The target is a pentapeptide repeat-containing protein from Cyanophyceae; the sequence shown may be one domain of it.

Target sequence: MTQIYQTIRGVIPGFSGIRRWLSMVVLVGLIMLSWESWVPTSVWAANFDKENLMGADLSGQDLTQASFTQTNLRKSNLSHADLSGVRLFGAFLVDADLTGANLSFATLDSARLSGANLSDAILEGAFAYNTLLDNVVIDGADFTDVDLSGKMLDALCAVAQGTNSTTGRQTRDTLNCADSSS

Starting binder: ESEAMKEFEEKSPERDIFRFKIRKLRKEYKENPSEEVKEAIEEALDDMKDVINELVEYRNNAGSDDDKALIKTAIDYFADTYEKLKKLIKQ

In silico complex, binder last:
């Protein structure tokens, strides 16, 4: 499992240390790459199983070392988060924002994503046995190698459109939707 | 949280590796049926029986209805997959 390090808004107290560091170093306003490489790497290696994270802002975070089995993530912001390979077994994601999230190879079995925004999300290779996907927004989502039920698949295909900005795959193609000229 | 639920969670990565193996075998057999892949599927079917029995034990000893329901989802996945694979190699 490859770690992808990200900073969580409000979680890293080292922002005051960054100010002191900048006051001591050459006044070079373009050392953005040095700042990025210097910023302490934080990894969400937390077990959030059964926790209540309703409405939490986890956007853009590296969550690949975390666990969310049966976690309440209703109305949470997970947009652009890295959730690849993560256990979301039985998680409550109703009305969650997963725009542009990486859910590749995640386990979403029995998860409830009703009303979630999956626009531009990558679900390649995810397990979604008994997963609720009603009323989801899927524009540009990538469902490559995801096994979906016939009725749920039909409903997704009725609204599938767009192309994933990362994988370049068309959502309709990743669902194997039948083409219709009507 | 019961000891059964802790064991269920600890074994989850191992079950996920097995699920990926099953997915690969099913795809390969659908694309190019061979006796070698059929024998691998038969071995996986036997392994699934052991996994289902283990999961039933976890479910029986789980402490809450929510935990029992979650473990039941895992049982149902393997049971459904077992029947689909058995049907696939008998065609």
């Amino acid at each position: 499992m490859t770690q992808i390090y990200q900073t969580i808004r409000g979680v890293i107290p080292g922002f005051s240390g960054i100010r002191r560091w900048l006051s001591m170093v050459v006044l070079v306003g373009l050392i953005m790459l040095s700042w990025e490489s210097w910023v302490p790497t934080s990894v969400w290696a937390a077990n959030f199983d059964k926790e209540n994270l309703m409405g939490a802002d986890l956007s853009g975070q590296d969550l690949t070392q975390a666990s969310f089995t049966q976690t309440n993530l209703r109305k949470s912001n997970l947009s652009h988060a890295d959730l690849s390979g993560v256990r979301l077994f039985g998680a409550f994601l109703v009305d969650a924002d997963l725009t542009g999230a990486n859910l590749s190879f995640a386990t979403l079995d029995s998860a409830r994503l009703s009303g979630a925004n999956l626009s531009d999300a990558i679900l390649e290779g995810a397990f979604a046995y008994n997963t609720l996907l009603d009323n989801v927004v899927i524009d540009g989502a990538d469902f490559t190698d995801v096994d979906l039920s016939g009725k749920m698949l039909d409903a997704l295909c009725a609204v599938a459109q767009g192309t994933n900005s990362t994988t370049g795959r068309q959502t309709r193609d990743t669902l194997n939707c039948a083409d219709s000229s009507s | 949280e019961s000891e059964a639920m802790k064991e269920f969670e600890e074994k989850s990565p191992e079950r996920d590796i097995f699920r990926f193996k099953i997915r690969k075998l099913r795809k390969e057999y659908k694309e190019n049926p061979s006796e070698e892949v059929k024998e691998a599927i038969e071995e996986a079917l036997d392994d699934m029986k052991d996994v289902i029995n283990e999961l039933v034990e976890y479910r029986n000893n789980a402490g809450s209805d929510d935990d029992k329901a979650l473990i039941k989802t895992a049982i149902d996945y393997f049971a459904d997959t077992y029947e689909k694979l058995k049907k696939l190699i008998k065609q």

The structures described here are models, and the direction of each change in binding is likewise a computed prediction that no measurement has confirmed.

## Positions 9 and 73

The first variant carries two replacements in the starting binder, which serves as the first incumbent, the best design so far. One is E to K at position 9, on helix 1, where E9 packs against the target's T69 and sits near D49, a residue of like charge. The other is T to S at position 73, on helix 3, where T73 hydrogen-bonds to the target's S110 and packs on F89, S110 and Y129.

The variant's predicted affinity for the target is maintained, and the incumbent stays. In the model, K9 forms a salt bridge with D49 but no longer packs on T69, while S73 keeps the hydrogen bond to S110 and loses the packing. A plausible reading is that the better charge match and the lost packing offset each other.

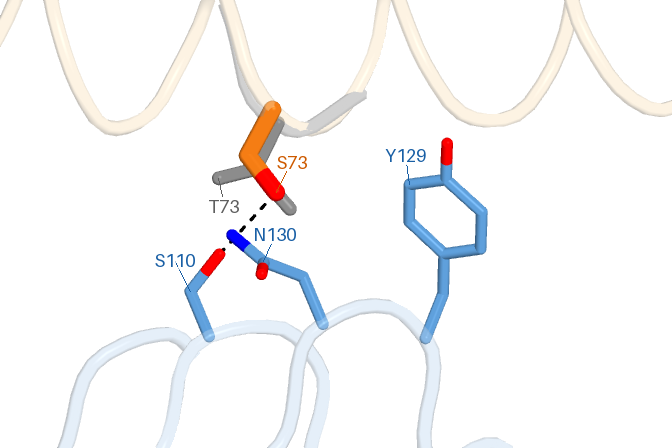
Close-up of T to S at position 73, with the old binder laid onto the new pose: the old side chain is gray, the new one orange, and target residues S110, Y129 and N130 blue. Here and below, any dashes link polar atoms that lie close in one sampled model; the text counts only contacts that most of the models share.

## Positions 9, 16 and 80

Three replacements are made together: E to A at position 9, D to N at position 16 and D to R at position 80. E9 has the contacts already described. D16, also on helix 1, comes only marginally near the target's R87 and T107. D80, on helix 3, hydrogen-bonds to Y129 and packs on its ring.

If the binder undergoes these replacements, its complex with the target is predicted to form less readily, so the incumbent stays. A9 gains a hydrogen bond from its backbone to R87, but its side chain has no packing contact. N16 hydrogen-bonds to T107 and packs on F127. R80 only grazes Y129 and S149. The losses at 9 and 80 probably outweigh the gain at 16, though the model does not separate them.

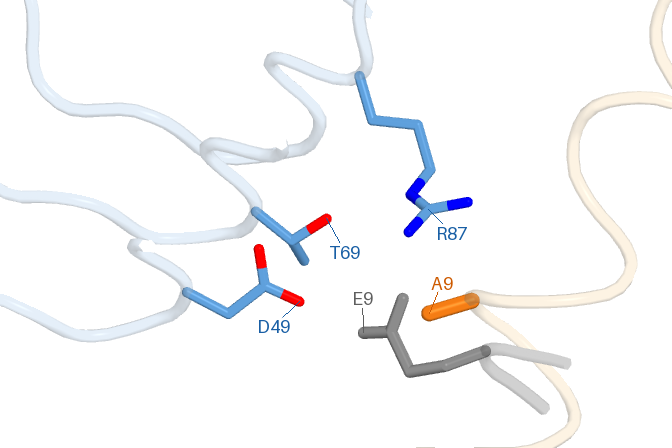
Close-up of E to A at position 9, with target residues D49, T69 and R87.

## Positions 5 and 20

Here M becomes K at position 5 and F becomes M at position 20, both on helix 1. M5 lies at the margin of the interface, near the target's Q70. F20 is more central, packing on the target's F105 and F127.

Our model suggests that this pair of replacements hinders recognition of the target, and the incumbent is unchanged. M20 still packs on both phenylalanines, so the contact list shows no loss there. K5 now sits near K50, another positive charge, and that repulsion is one possible cause. Exchanging an aromatic ring for a flexible chain may also contribute.

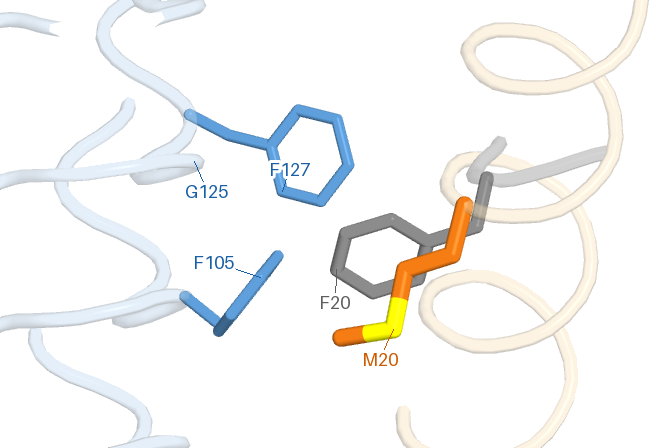
Close-up of F to M at position 20, with target residues F105, G125 and F127.

## Positions 73 and 80

Both helix 3 residues that hydrogen-bond to the target's loops are replaced by phenylalanine: T to F at position 73 and D to F at position 80. In the incumbent, T73 bonds to S110 and packs on F89, S110 and Y129, while D80 bonds to Y129 and packs on it.

The variant's predicted affinity for the target decreases sharply, and the incumbent stays. F73 packs on S110 and N130 but no longer on F89 or Y129, and F80 only brushes Y129. Both hydrogen bonds are gone, and a phenylalanine side chain cannot replace them. The bulk of F73 may also fit poorly where the smaller threonine sat.

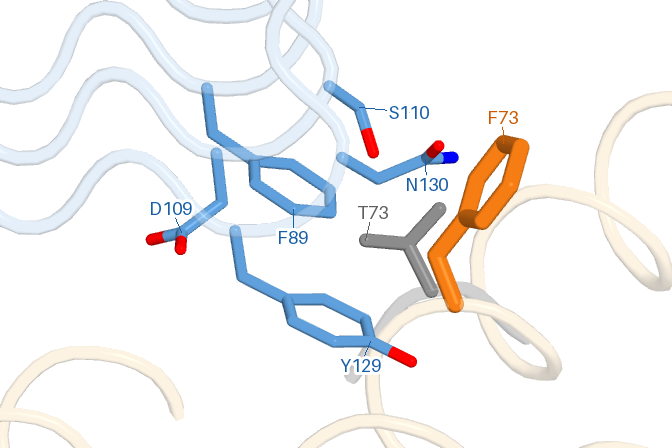
Close-up of T to F at position 73, with target residues F89, D109, S110, Y129 and N130.

## Positions 9, 23 and 70

This variant combines E to F at position 9, R to Y at position 23 and L to Q at position 70. E9 is the helix 1 residue near D49. R23, further along the same helix, reaches the target's backbone at G125, A126 and D145 with side-chain hydrogen bonds, and packs on G125 and F127. L70, on helix 3, packs on Q70 and F89 of the target.

If the binder undergoes these replacements, its complex with the target is predicted to form far less readily. The incumbent stays. The model offers no trustworthy placement for this variant, so its new contacts cannot be described. Tyrosine lacks arginine's positive charge and glutamine is more polar than leucine; either change could matter, but the three effects cannot be told apart.

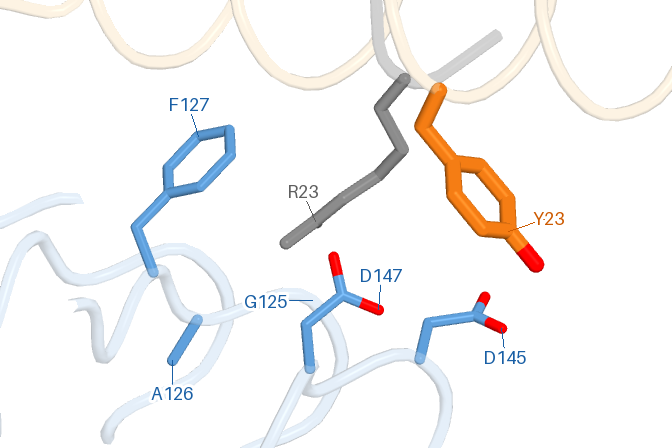
Close-up of R to Y at position 23, with the variant laid onto the earlier design's pose and target residues G125, A126, F127, D145 and D147.

## Positions 9 and 16

E becomes L at position 9 and D becomes N at position 16. As before, the incumbent's E9 packs on T69 beside the like-charged D49, and D16 makes only marginal contact with R87 and T107.

Our model suggests that this pair enhances recognition of the target, and the variant becomes the new incumbent. L9 packs on R87, and its backbone hydrogen-bonds to the same residue. N16 hydrogen-bonds to T107 and packs on F127. Removing two negative charges, one of them near D49, probably helps. The earlier variant with A at 9 shared N16, so the better prediction here must come from leucine's larger side chain, from keeping D80, or from both.

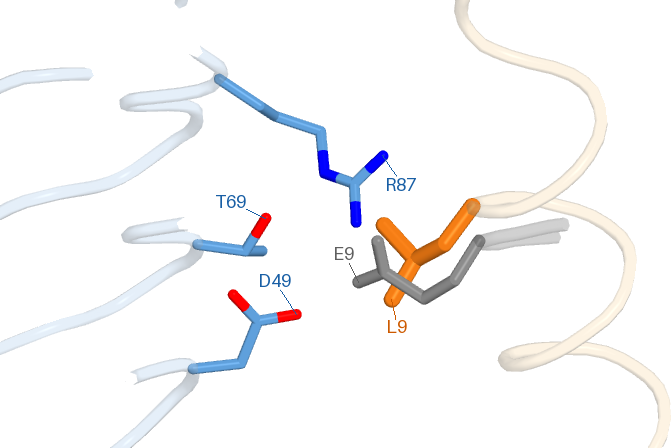
Close-up of E to L at position 9, with target residues D49, T69 and R87.

## Positions 9 and 67

The incumbent now has L9 and N16. In this variant L becomes M at position 9, and D becomes A at position 67. L9 packs on R87 and bonds to it through its backbone. D67, at the helix 3 side of the interface, forms a salt bridge with the target's K50.

The variant's predicted affinity for the target decreases sharply, and the incumbent stays. M9 keeps the contacts with R87 and adds packing on T69, whereas A67 has no steady contact, and the whole binder shifts in its modelled pose. Since position 9 retains its contacts, the lost salt bridge is the likelier cause, though this variant alone cannot prove it.

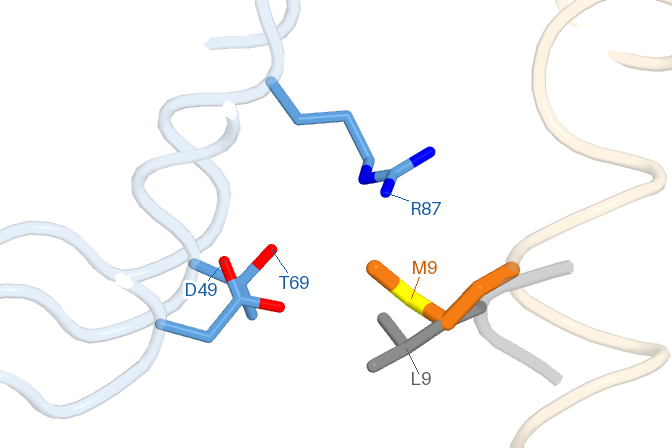
Close-up of L to M at position 9, with target residues D49, T69 and R87.

## Positions 19 and 77

R to Y at position 19 is paired with Y to I at position 77. R19, on helix 1, forms a salt bridge with the target's D109 and packs on F127. Y77, on helix 3, packs on Y129.

If the binder undergoes these replacements, its complex with the target is predicted to form far less readily, and the incumbent is retained. No reliable pose emerges, so there are no new contacts to compare. Tyrosine cannot supply the positive charge that pairs with D109, and isoleucine has no aromatic ring to set against Y129. Either loss may be responsible.

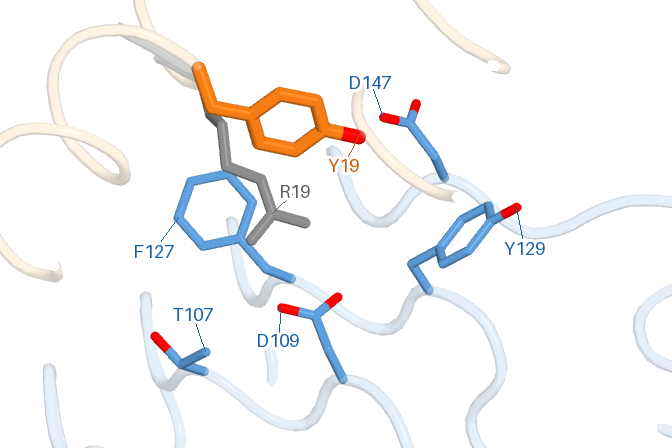
Close-up of R to Y at position 19, with the variant laid onto the earlier design's pose and target residues T107, D109, F127, Y129 and D147.

## Positions 16 and 20

This variant returns N to D at position 16 and again makes F to M at position 20. N16 hydrogen-bonds to T107 and packs on F127; F20 packs on F105 and F127.

Our model suggests that the pair hinders recognition of the target, so N16 and F20 remain in the incumbent. D16 keeps both of its neighbor's contacts, but M20 holds only F127. Elsewhere, L9 no longer packs on R87 and T73 no longer packs on F89, while R23 gains packing on G125. The thinner nonpolar packing fits the weaker prediction, without showing which replacement causes it.

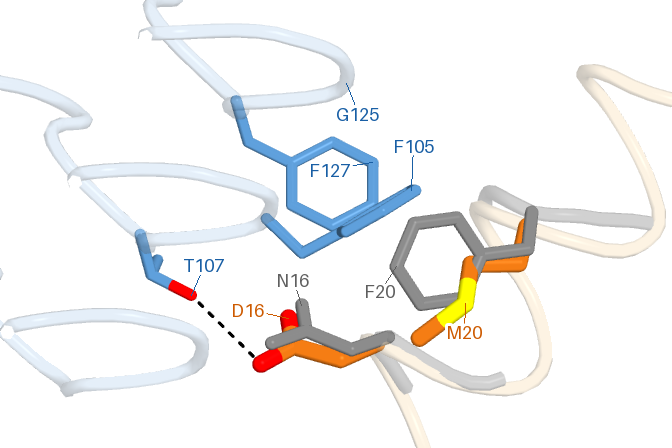
Close-up of N to D at position 16 and F to M at position 20, with target residues F105, T107, G125 and F127.

## Positions 1 and 74

E becomes M at position 1, in the loop before helix 1, and A becomes L at position 74, on helix 3. E1 has no steady contact with the target. A74 lies close to F89 but hardly meets it.

The variant's predicted affinity for the target increases, and it becomes the new incumbent. L74 now packs on F89, while M1 only skirts D49. The likeliest reason is that leucine's larger nonpolar side chain covers the phenylalanine better than alanine does, although the contribution of M1 is not isolated.

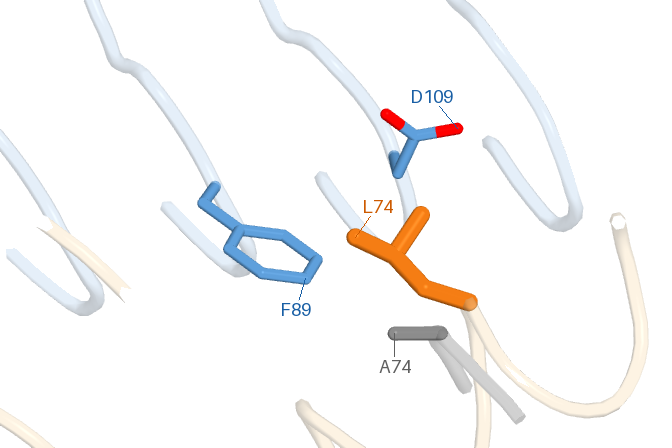
Close-up of A to L at position 74, with target residues F89 and D109.

## Positions 23 and 70

From an incumbent now carrying M1, L9, N16 and L74, R becomes E at position 23 and L becomes I at position 70. R23 bonds to the backbone of G125, A126 and D145, packs on F127, and forms a salt bridge with D147. L70 packs on Q70 and F89.

If the binder undergoes these replacements, its complex with the target is predicted to form far less readily, and the incumbent stays. The modelled placement is too uncertain to yield contacts. Glutamate reverses the charge opposite D145 and D147, so repulsion is a reasonable explanation; leucine to isoleucine is a much milder change, but its effect is not separated.

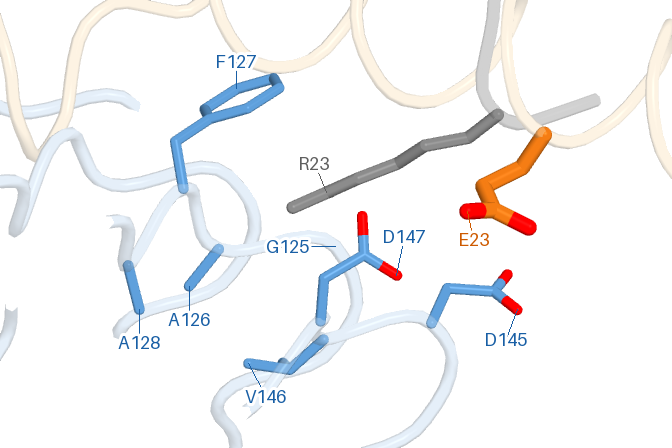
Close-up of R to E at position 23, with the variant laid onto the earlier design's pose and target residues G125, A126, F127, A128, D145, V146 and D147.

## Positions 19 and 23

Both interface arginines of helix 1 are replaced, R to K at position 19 and R to A at position 23. R19 pairs with D109 and packs on F127. R23 holds the backbone of G125, A126 and D145, along with F127 and D147.

Our model suggests that this pair strongly hinders recognition of the target, leaving the incumbent in place. Again the complex has no dependable pose. Alanine can offer neither the charge nor the side-chain hydrogen bonds of R23. Lysine keeps the positive charge at 19, so the loss at 23 may dominate, but the pair leaves that open.

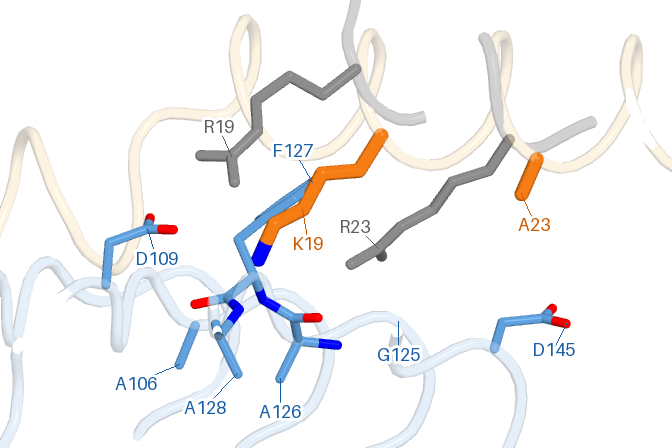
Close-up of R to A at position 23 and R to K at position 19, with the variant laid onto the earlier design's pose and target residues A106, D109, G125, A126, F127, A128 and D145.

## Positions 13, 20 and 65

Three replacements come together: P to N at position 13 on helix 1, F to M at position 20, and D to E at position 65 on helix 3. P13 and D65 have no steady contact with the target. F20, in the present incumbent, packs on F105 alone.

The variant's predicted affinity for the target increases, making it the new incumbent. M20 packs on both F105 and F127, while N13 and E65 still touch nothing steadily. The flexible methionine may suit the two rings in this context. Yet the same replacement appeared in two weaker variants, so its benefit could depend on its surroundings, or the gain could come from N13 or E65.

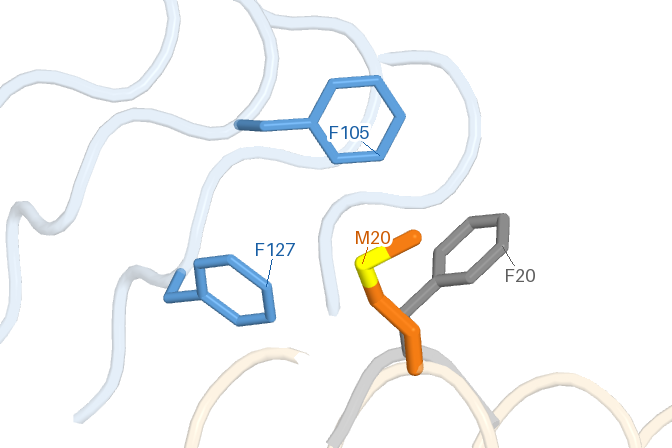
Close-up of F to M at position 20, with target residues F105 and F127.

## Positions 8, 19 and 66

F becomes A at position 8, R becomes D at position 19 and D becomes S at position 66. F8, on helix 1, packs on the target's F89. R19 pairs with D109 and packs on F127. D66, on helix 3, is only marginally in touch with Q70.

If the binder undergoes these replacements, its complex with the target is predicted to form far less readily, and the incumbent stays. A8 loses steady contact, and D19 packs on F127 without the salt bridge. S66 gains a backbone hydrogen bond to Q70, and R15 takes up a salt bridge with D109, but R23 loses its own with D147. Placing a negative charge at 19, near D109, is probably costly; losing the ring at 8 may add to it.

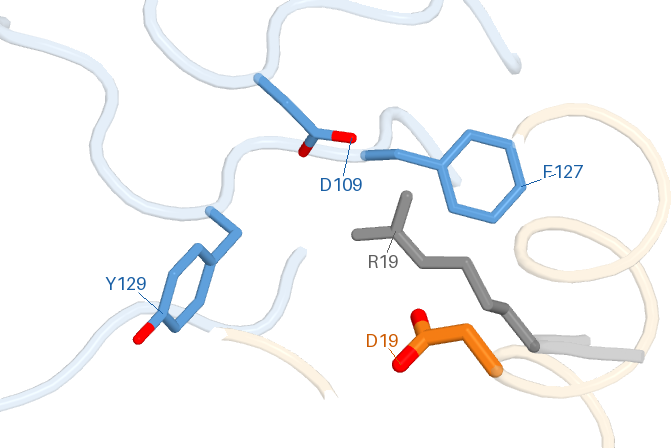
Close-up of R to D at position 19, with target residues D109, F127 and Y129.

## Positions 8 and 66

With R19 intact, F becomes E at position 8 and D becomes N at position 66. F8 packs on F89, and D66 has its slight contact with Q70.

Our model suggests that this pair hinders recognition of the target, and the incumbent is kept. E8 abandons F89 and only nears R87; N66 is no more engaged than D66 was. D67 gains a hydrogen bond to Q70, but L9 loses its backbone bond to R87 and L74 its packing on D109. A charged side chain is a poor substitute for an aromatic one against F89, which probably explains much of the decline.

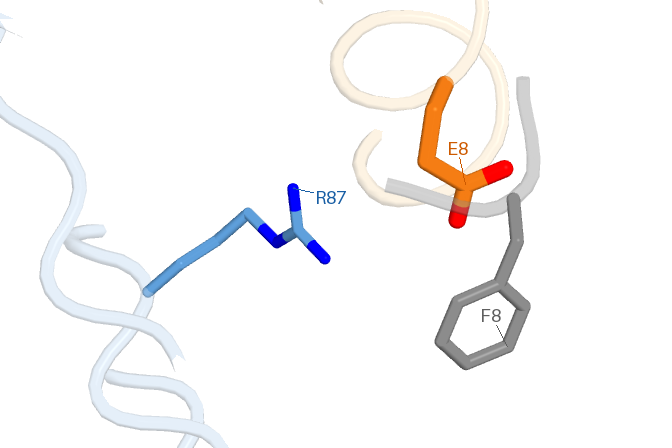
Close-up of F to E at position 8, with the old binder laid onto the new pose and target residue R87.

## Positions 9, 12 and 23

The replacements are L to Y at position 9, S to N at position 12 and R to I at position 23, all on helix 1. L9 packs on R87 and bonds to it through its backbone. S12 makes slight contact with R87 and T107. R23 has its hydrogen bonds to G125, A126 and D145, its packing on G125 and F127, and its salt bridge with D147.

The variant's predicted affinity for the target decreases, and the incumbent stays. Y9 packs on T69 and R87, and N12 packs on R87 and hydrogen-bonds to T107. I23 retains only packing on D147, although R26 forms a new salt bridge there. The gains at 9 and 12 apparently fail to repay the polar contacts lost with R23.

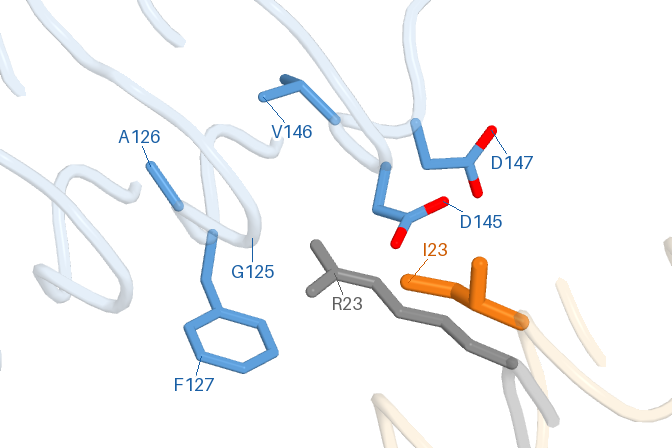
Close-up of R to I at position 23, with target residues G125, A126, F127, D145, V146 and D147.

## Positions 26, 80 and 84

R becomes K at position 26 on helix 1, while D becomes E at position 80 and K becomes E at position 84, both on helix 3. R26 and K84 have no steady contact with the target, and D80 in this incumbent just reaches Y129.

If the binder undergoes these replacements, its complex with the target is predicted to form as readily as before, so the incumbent stays. E80 hydrogen-bonds to Y129 and packs on it, while K26 and E84 remain without steady contact. The contacts do not explain why the added bond brings no predicted gain.

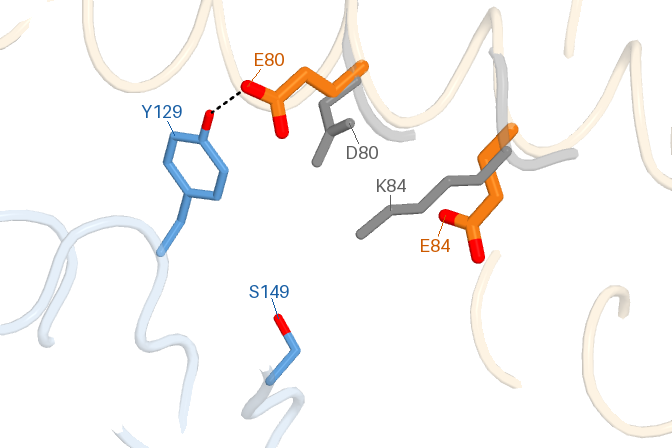
Close-up of D to E at position 80 and K to E at position 84, with target residues Y129 and S149.

## What this target wants from a binder

The best design overall is the variant that introduced N13, M20 and E65 alongside the earlier M1, L9, N16 and L74. Its predicted binding is far better than that of the starting binder.

Final binder: MSEAMKEFLEKSNERNIFRMKIRKLRKEYKENPSEEVKEAIEEALDDMKDVINELVEYRNNAGSEDDKALIKTLIDYFADTYEKLKKLIKQ

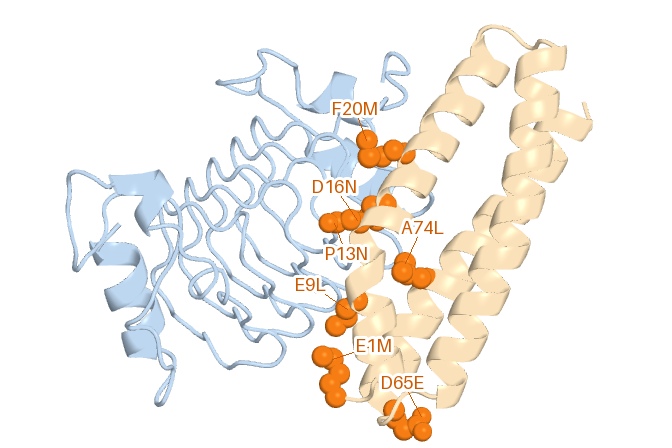
The whole final complex, with the target pale blue, the binder pale orange, and the side chains that differ from the start shown as orange spheres.

The predictions favor a binder that matches the target's acidic loops with positive charge and covers its exposed aromatic rings with nonpolar side chains. Arginine at 23 is the clearest case: it serves the backbone of G125, A126 and D145 as well as D147, and every variant replacing it, with Y, E, A or I, is predicted to be weaker. Arginine at 19, facing D109 and F127, shows the same pattern with Y, K and D. Other replacements accompanied each of these, so the evidence is consistent rather than isolated.

Around F89, the predictions favor nonpolar side chains: F at 8, and L at 70 and 74. Alanine or glutamate at 8, and glutamine or isoleucine at 70, appear only in weaker variants, always with other changes. Position 20 needs a side chain that packs on F105 and F127; both F and M can do so, and the better choice seems to depend on context.

At position 9, leucine against R87 is favored over the original glutamate, which sits near D49. Lysine there merely holds level, and alanine, phenylalanine, methionine and tyrosine occur in weaker combinations. Asparagine at 16 suits T107 and F127, though aspartate can make the same contacts.

On helix 3, an acidic residue at 67 suits K50, and a small hydroxyl side chain at 73 suits S110, where serine serves about as well as threonine. An aromatic ring at 77, and D76 beside it, pack on Y129. At 80, aspartate and glutamate are both tolerated, while arginine and phenylalanine appear in weaker variants.

What the predictions advise against is negative charge facing D109, D145 or D147, positive charge brought close to K50, and the loss of nonpolar cover over F89.